The surface this binder covered was a stretch of helices and neighboring loops on a NADAR domain-containing protein from an unclassified Weaselvirus. It mixed methionines and other hydrophobic side chains with polar and charged ones.

The target sequence: MFRKENFFLSNFYPARVEYEGKVYETSEHAFQAAKTLDEDEREWVRLADGPKEAKARGRKVTLRPDWDERIATKQMAKILKSKFSDPELREKLLATGGKTLIEGNYWHDNKWGVCLCEKCPGEGTNTLGMILSMIRMMIKNAS

The starting design, a helical minibinder of 64 residues: MKKDEDEEEDEELKKFFKKILKKDFSEEERENFKLIAEALGLTKKDLKEFVKLIEKFYDEIKKQ

This is the structural model for those sequences.
Amino acid sequence: MFRKENFFLSNFYPARVEYEGKVYETSEHAFQAAKTLDEDEREWVRLADGPKEAKARGRKVTLRPDWDERIATKQMAKILKSKFSDPELREKLLATGGKTLIEGNYWHDNKWGVCLCEKCPGEGTNTLGMILSMIRMMIKNAS
Amino acid sequence: MKKDEDEEEDEELKKFFKKILKKDFSEEERENFKLIAEALGLTKKDLKEFVKLIEKFYDEIKKQ
Repeated sequence: MFRKENFFLSNFYPARVEYEGKVYETSEHAFQAAKTLDEDEREWVRLADGPKEAKARGRKVTLRPDWDERIATKQMAKILKSKFSDPELREKLLATGGKTLIEGNYWHDNKWGVCLCEKCPGEGTNTLGMILSMIRMMIKNAS
Repeated sequence: MKKDEDEEEDEELKKFFKKILKKDFSEEERENFKLIAEALGLTKKDLKEFVKLIEKFYDEIKKQ
């Protein structure tokens, strides 16, 4: 769902993300690095050539002992808050107005988005869209 | 090792969201809302608007 003029909402969009003392090229890099507490593995993920490689490296890191869906949600929220501290991205996010932000997919991701496939149509908590909507609201209310 | 008082605050947040939303949300959904609110540093003012966003989202999803 995050395509064309809405691609800036994607974790793959090039954006400066500060997370736990390091700077990442996308929110995907930061999220994959957050899966491990090993500083060498974090650096390895951070230096990945593009978000697809960062995701691939994130599958190979030593998962932190407390990694689960709850912790993943918490880290993603922190990461996206940092992404949208950039003035240009804040303006783009506000320009979506009051539109419902839904991350659709066809590969059964019921946590971060909403699955649109025929087997599980409309299933999912749209956690990514909810975080983005919350940040949009906080930016609007802080002004 | 001691019991964590954050566990009591977690339960209060869950009760608050359940009461305000007036919807049959799963435990996972309530946990997600709580985690997002904590991570973003939501104020009491923001919580009222957050409930409206959640209701709008679930109305949109159920129509599909």

Every structure and binding outcome here was predicted by computer, and none was measured. Each round made one or more replacements in the running best binder, beginning with this design.

## Round 1: Y58R

The binder's Y58, on helix 3, only grazed the target's T125. The Y58R variant was predicted to bind about the same, so it was not kept. Arginine found no lasting partner, but there was probably little contact to lose.

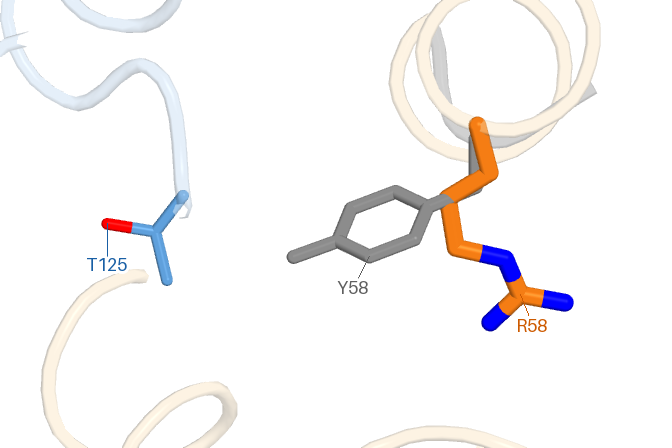
Y58R beside the target's T125, with the old side chain in gray, the new one in orange and target residues in blue. The close-ups each come from a single predicted structure, whose polar contacts are dashed; the description keeps to bonds found in a majority of the models.

## Round 2: N32T and E49Q

On helix 2, N32 brushed the target's T73, K111, T125 and T127. On helix 3, E49 lay against the target's M137 and hydrogen-bonded to N141. The model suggested that N32T with E49Q hardly affected recognition, and neither was kept.

T32 made no stable contact, and the binder's I54 left the target's M130. Glutamine preserved both contacts at 49, plausibly because it has glutamate's reach and can also hydrogen-bond.

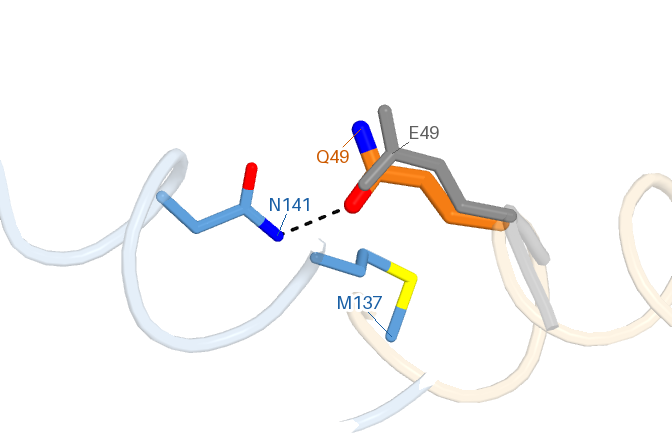
E49Q with the target's M137 and N141.

## Round 3: I36F, I54N and Y58R

I36, on helix 2, nestled against the target's T73, I131 and M134. On helix 3, I54 met the target's M130 and Y58 skimmed its T125. With all three replacements in place, the binder was predicted to underperform the running best.

It could not be placed reliably on the target. A bulky ring at 36 or a polar group at 54 may have disturbed the hydrophobic fit, but neither was tested alone.

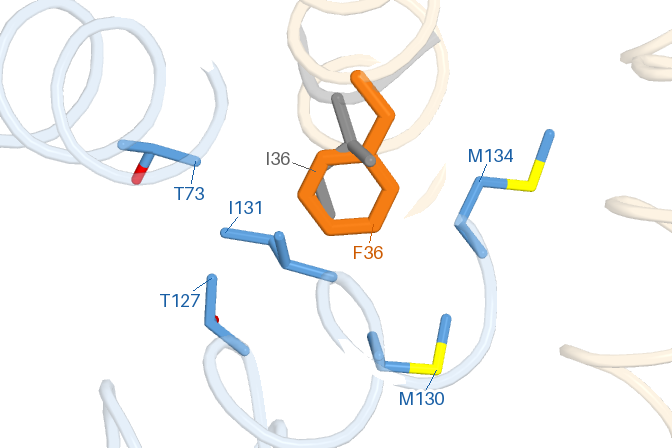
I36F among the target's T73, M130, I131 and M134.

## Round 4: E28K

E28, on helix 2, sat near another negative charge, the target's E69. Reversing the binder's charge with E28K had essentially no net effect on computed binding, so E28 stayed. Lysine did form a salt bridge with E69, but such pairs often gain little when water competes for them, which may have applied here.

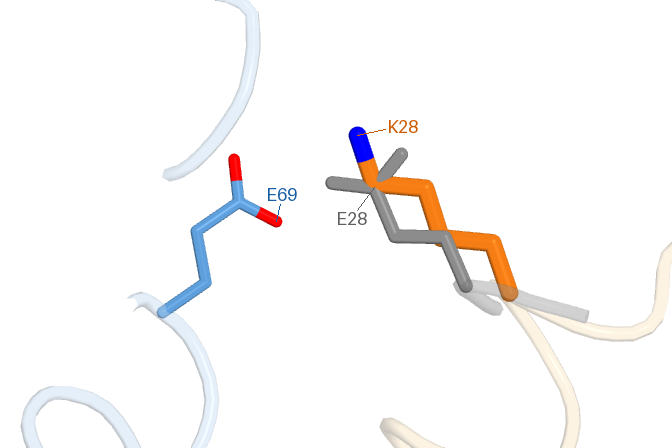
E28K next to the target's E69.

## Round 5: N32L and L40M

N32 had only glancing contacts. Further along helix 2, L40 rested against the target's A77, K81, M134, I135 and M138, with a hydrogen bond from its backbone to K81. Predicted binding for N32L with L40M was roughly equal to that of the running best, which stayed.

L32 reached the target's T125, while M40 retained the old contacts except A77. Methionine seemed a reasonable hydrophobic stand-in, though opposing effects could have canceled.

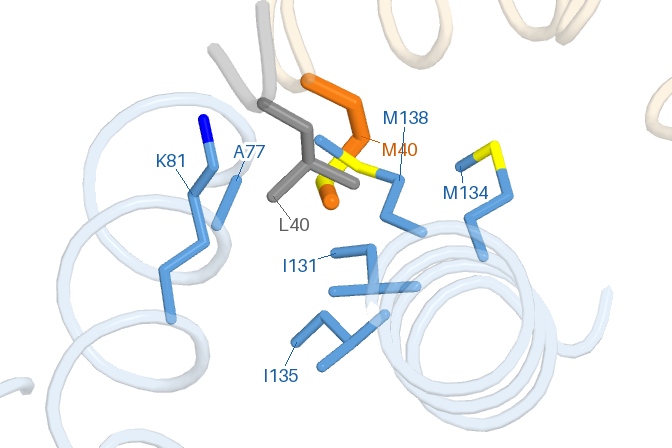
L40M with the target's A77, K81, M134, I135 and M138.

## Round 6: K56L

K56, on helix 3, hydrogen-bonded to the backbone of the target's G98. Swapped into the running best, K56L left modeled binding about the same and was dropped.

Leucine lost that bond and merely brushed the target's T100, while the binder's N32 gained a hydrogen bond to the target's T73. Perhaps the original bond was worth little, or the new one compensated.

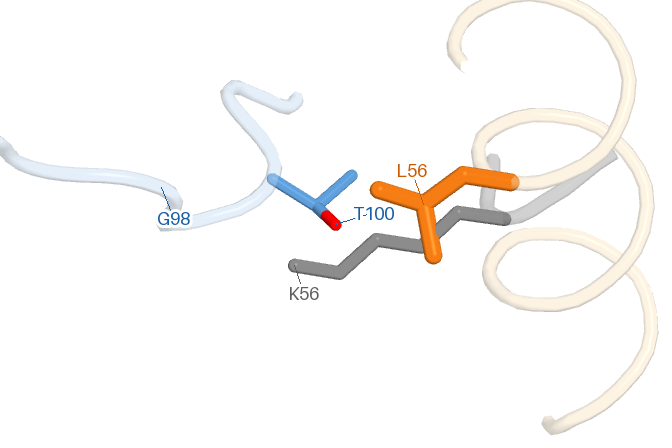
K56L near the target's G98 and T100.

## Round 7: L53I

L53, on helix 3, leaned on the target's S133 and M137. The L53I variant was predicted to bind better, and it became the running best.

Isoleucine kept both contacts and added the target's M134. It branches closer to the backbone than leucine, a shape that probably suited this methionine-rich surface. Elsewhere, the binder's L42 gained the target's M137, while I54 lost the target's M130.

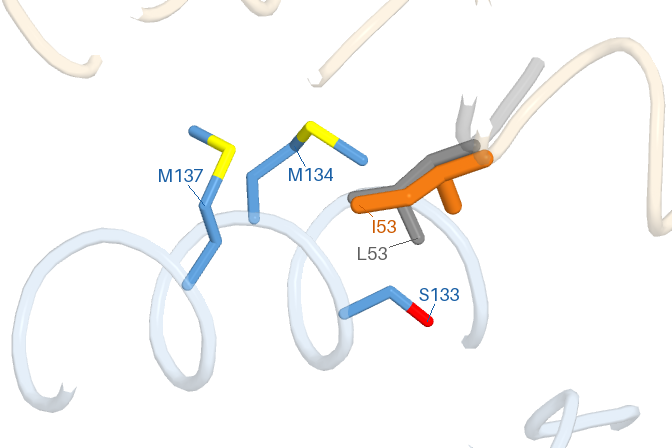
L53I against the target's S133, M134 and M137.

## Round 8: A39R and E49L

A39, on helix 2, lightly touched the target's K74 and A77, while E49 contacted the target's M137 and N141. The model suggested that A39R with E49L severely hindered recognition.

No dependable arrangement of the complex emerged. Arginine may have been too large, or repelled by the target's K74, and a leucine side chain cannot hydrogen-bond to N141. Either could have contributed.

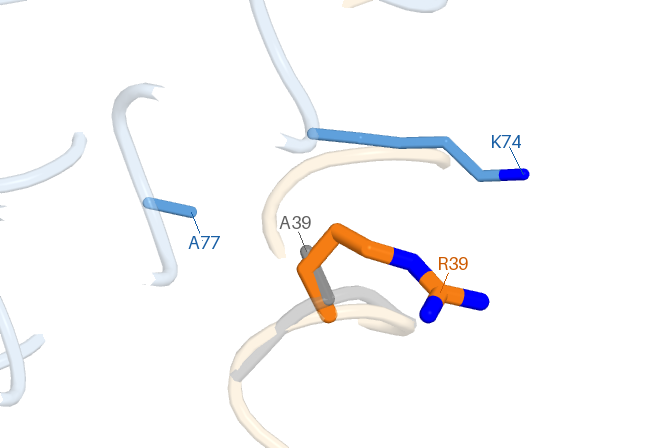
A39R beside the target's K74 and A77.

## Round 9: E31L and I53R

E31, on helix 2, formed a salt bridge with the target's R70, and I53 covered the target's S133, M134 and M137. With E31L and I53R in place, the binder fell short of the running best in predicted binding.

L31 still touched the target's R70 but could not pair with its charge. R53 had no lasting contact, and surrounding contacts rearranged. Losing the salt bridge, the hydrophobic fit or both could explain the decline.

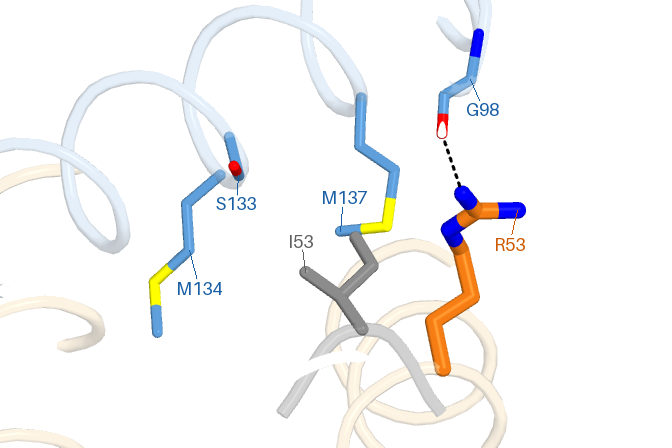
I53R with the target's G98, S133, M134 and M137.

## Round 10: E49Q and E60R

The helix 3 glutamates E49 and E60 hydrogen-bonded to the target's N141 and T100, respectively. The binder was changed by E49Q and E60R, and what followed was weaker computed binding.

Both hydrogen bonds survived, and R60 also lay against the target's T100, so the contacts did not explain the loss. Round 2 made E60R the likelier cause, although E49Q had been tried there in a different setting.

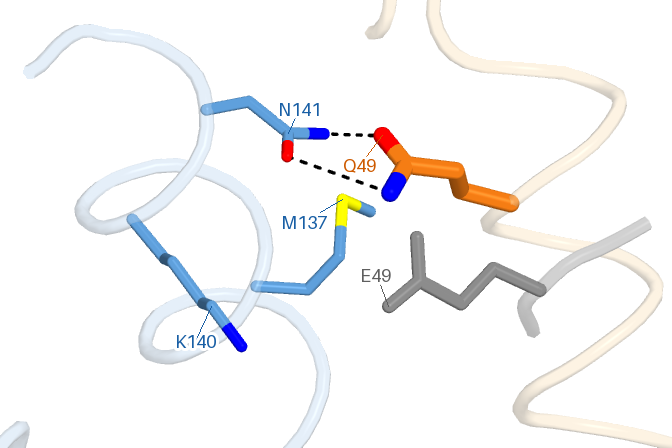
E49Q near the target's M137, K140 and N141.

## Round 11: E28Q and F50L

E28 still faced the target's E69, and F50, on helix 3, pressed against the target's M134. Predicted binding for E28Q with F50L was worse than that of the running best.

Q28 removed the pairing of like charges, and L50 reached the target's M134 and M137. However, the binder's F57 lost the target's V114. These mixed changes offered no clear cause.

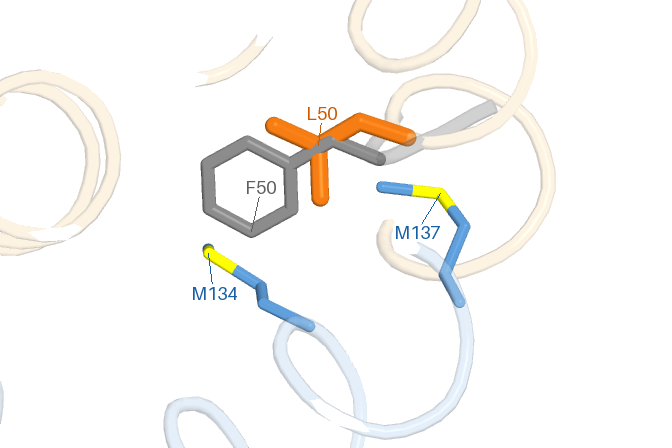
F50L against the target's M134 and M137.

## Round 12: E29S, L42Q and F50E

E29, on helix 2, skimmed the target's T125. L42, in the loop between helices 2 and 3, covered the target's M137 and M138, and F50 met its M134. Swapped in together, the three replacements greatly impaired modeled binding.

The binder's position was too uncertain to read contacts from. Putting polar and charged groups against methionines probably carried a cost, since they would shed water without gaining good partners.

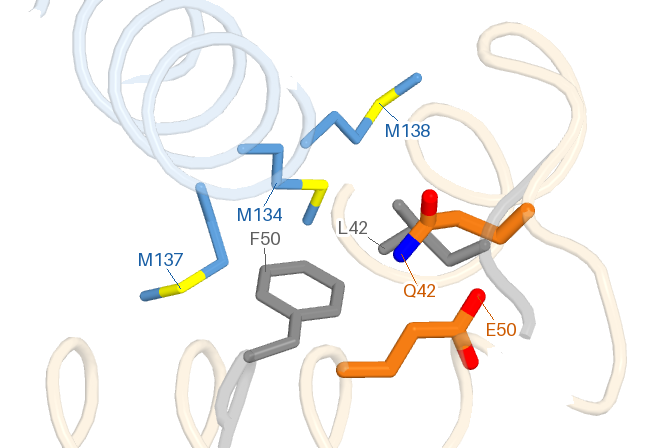
L42Q and F50E with the target's M134, M137 and M138.

## Round 13: Y58R

Y58 still grazed the target's T125, now in a binder carrying I53. This Y58R variant was predicted to bind worse.

Arginine again found no stable partner, and the binder's L42 lost the contact with the target's M137 that it had gained in round 7. That may be why a replacement that was neutral in round 1 cost something here.

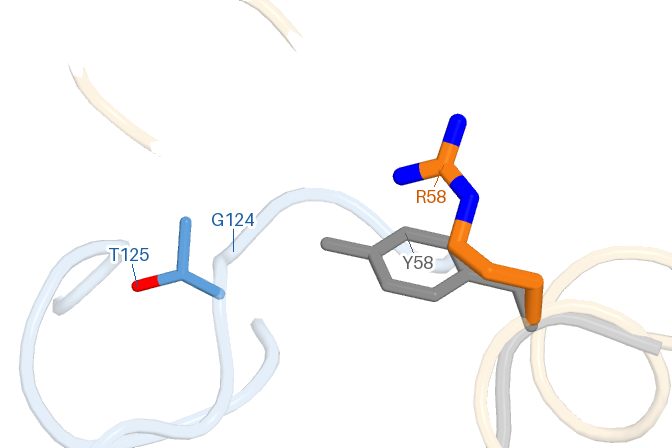
Y58R beside the target's G124 and T125.

## Round 14: A39K and E60L

A39 sat just within reach of the target's K74 and A77, and E60 hydrogen-bonded to the target's T100. The model suggested that A39K with E60L sharply reduced recognition.

There was no trustworthy placement of the binder. As in round 8, a long positive side chain at 39 could have caused crowding or repulsion, but again a hydrogen-bonding glutamate was removed alongside it.

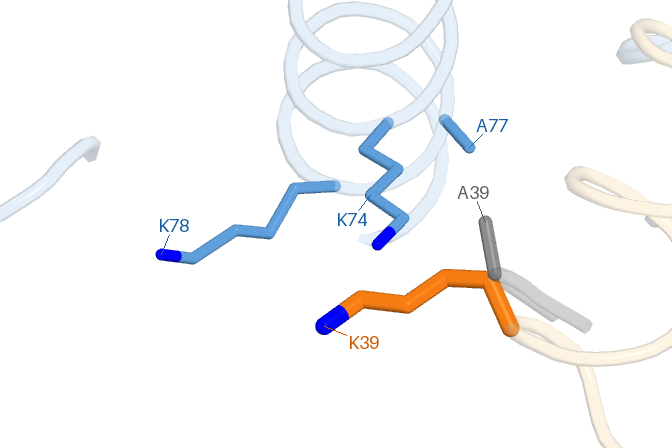
A39K near the target's K74, A77 and K78.

## Round 15: E12K and D46E

E12, on helix 1, had no regular contact with the target. D46, on helix 3, touched the target's M137 and hydrogen-bonded to N141. With E12K and D46E in place, the binder was predicted to outperform the running best, and both were carried forward.

K12 stayed out of contact, and E46 kept only M137. The binder's N32 and F33 engaged the target's T125, while I36 and L40 gave up some hydrophobic contacts. A small repositioning or the altered overall charge may have helped, but the contacts gave no clear explanation.

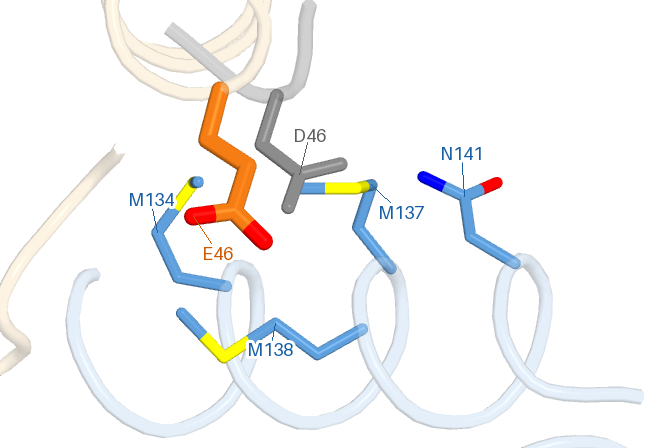
D46E with the target's M134, M137, M138 and N141.

## Round 16: L35T, F50G and F57M

L35, on helix 2, lay along the target's E69, R70 and T73. On helix 3, F50 touched the target's M130 and M134, and F57 spanned its T100, I102, V114, N126 and M130. The binder took all three replacements, and what followed was stronger computed binding, making this the running best.

The binder shifted on the target. T35 met the target's R70, T73 and K74, G50 scarcely reached its M134 and M137, and M57 retained its T100, N126 and M130. The binder's I36 picked up the target's T73 and I131. Trimming bulk may have let the helices settle differently, though no single replacement could be credited.

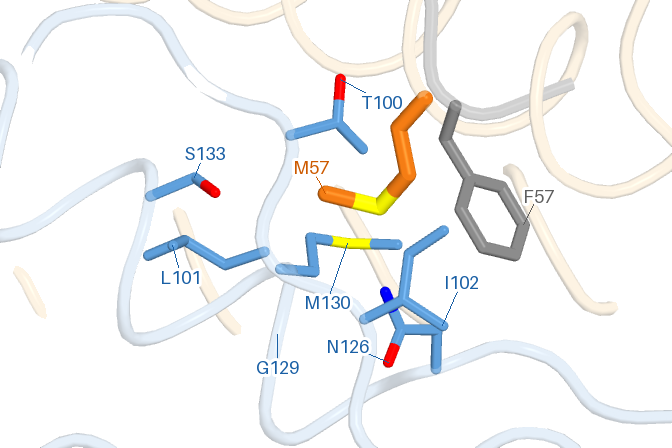
F57M among the target's T100, I102, N126 and M130.

## Round 17: I36K and E46D

I36 sat among the target's T73, M130, I131 and M134, and E46 touched its M137. Swapped into the running best, I36K and E46D weakened predicted binding by a large margin.

K36 kept those neighbors and added the target's T127, and D46 recovered its hydrogen bond to the target's N141. The likely problem was lysine's charge in hydrophobic surroundings, although E46D also undid part of round 15.

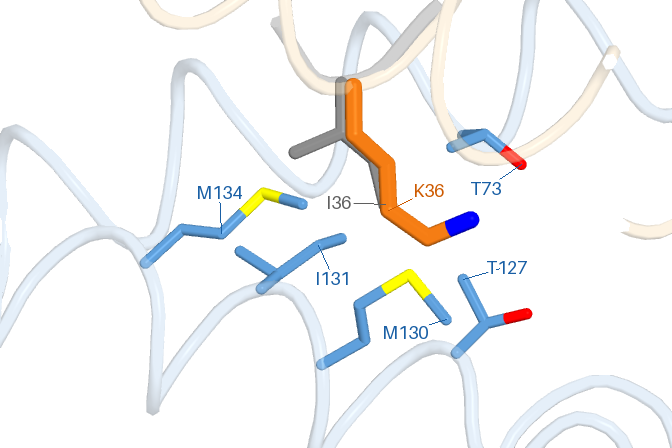
I36K among the target's T73, T127, M130, I131 and M134.

## What the predictions favored

The best design came from round 16 and carried E12K, L35T, D46E, F50G, L53I and F57M. It was predicted to bind far better than the start, with a confidently modeled interface.

Its sequence: MKKDEDEEEDEKLKKFFKKILKKDFSEEERENFKTIAEALGLTKKELKEGVKIIEKMYDEIKKQ

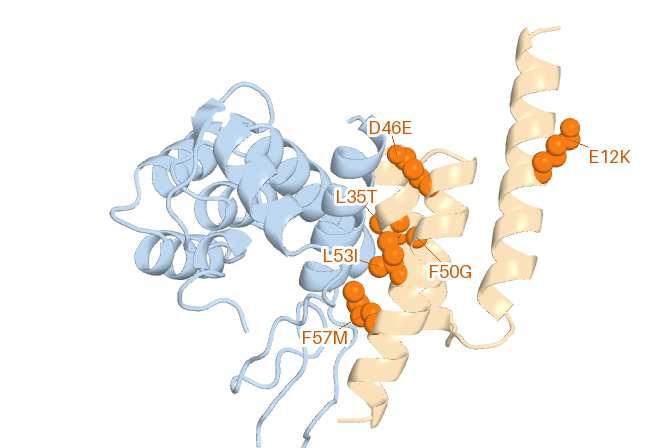
The final complex, with the target in pale blue, the binder in pale orange and side chains that differ from the start as orange spheres.

The predictions favored hydrophobic cover for the target's M130, M134, M137 and M138, supplied by the binder's F33, I36, L40, L42, I53, I54 and M57. Isoleucine at 53 was the only replacement shown to improve predicted binding by itself. Smaller side chains at 35, 50 and 57 were favored as a group, as was K12 paired with E46.

Around that core, the best model used side chains able to hydrogen-bond. The binder's N32, E49 and E60 bonded to the target's T127, N141 and T100, respectively, and its K56 and Y58 bonded to the target's backbone at G98 and T125.

The predictions argued against charged or polar side chains at binder positions 36, 42, 50, 53 and 54, long positive ones at 39, and replacing E60, although all that evidence came from combined replacements. Arginine at 58 was neutral at best. Above all, they favored a well-fitting, uncharged surface over the target's methionines.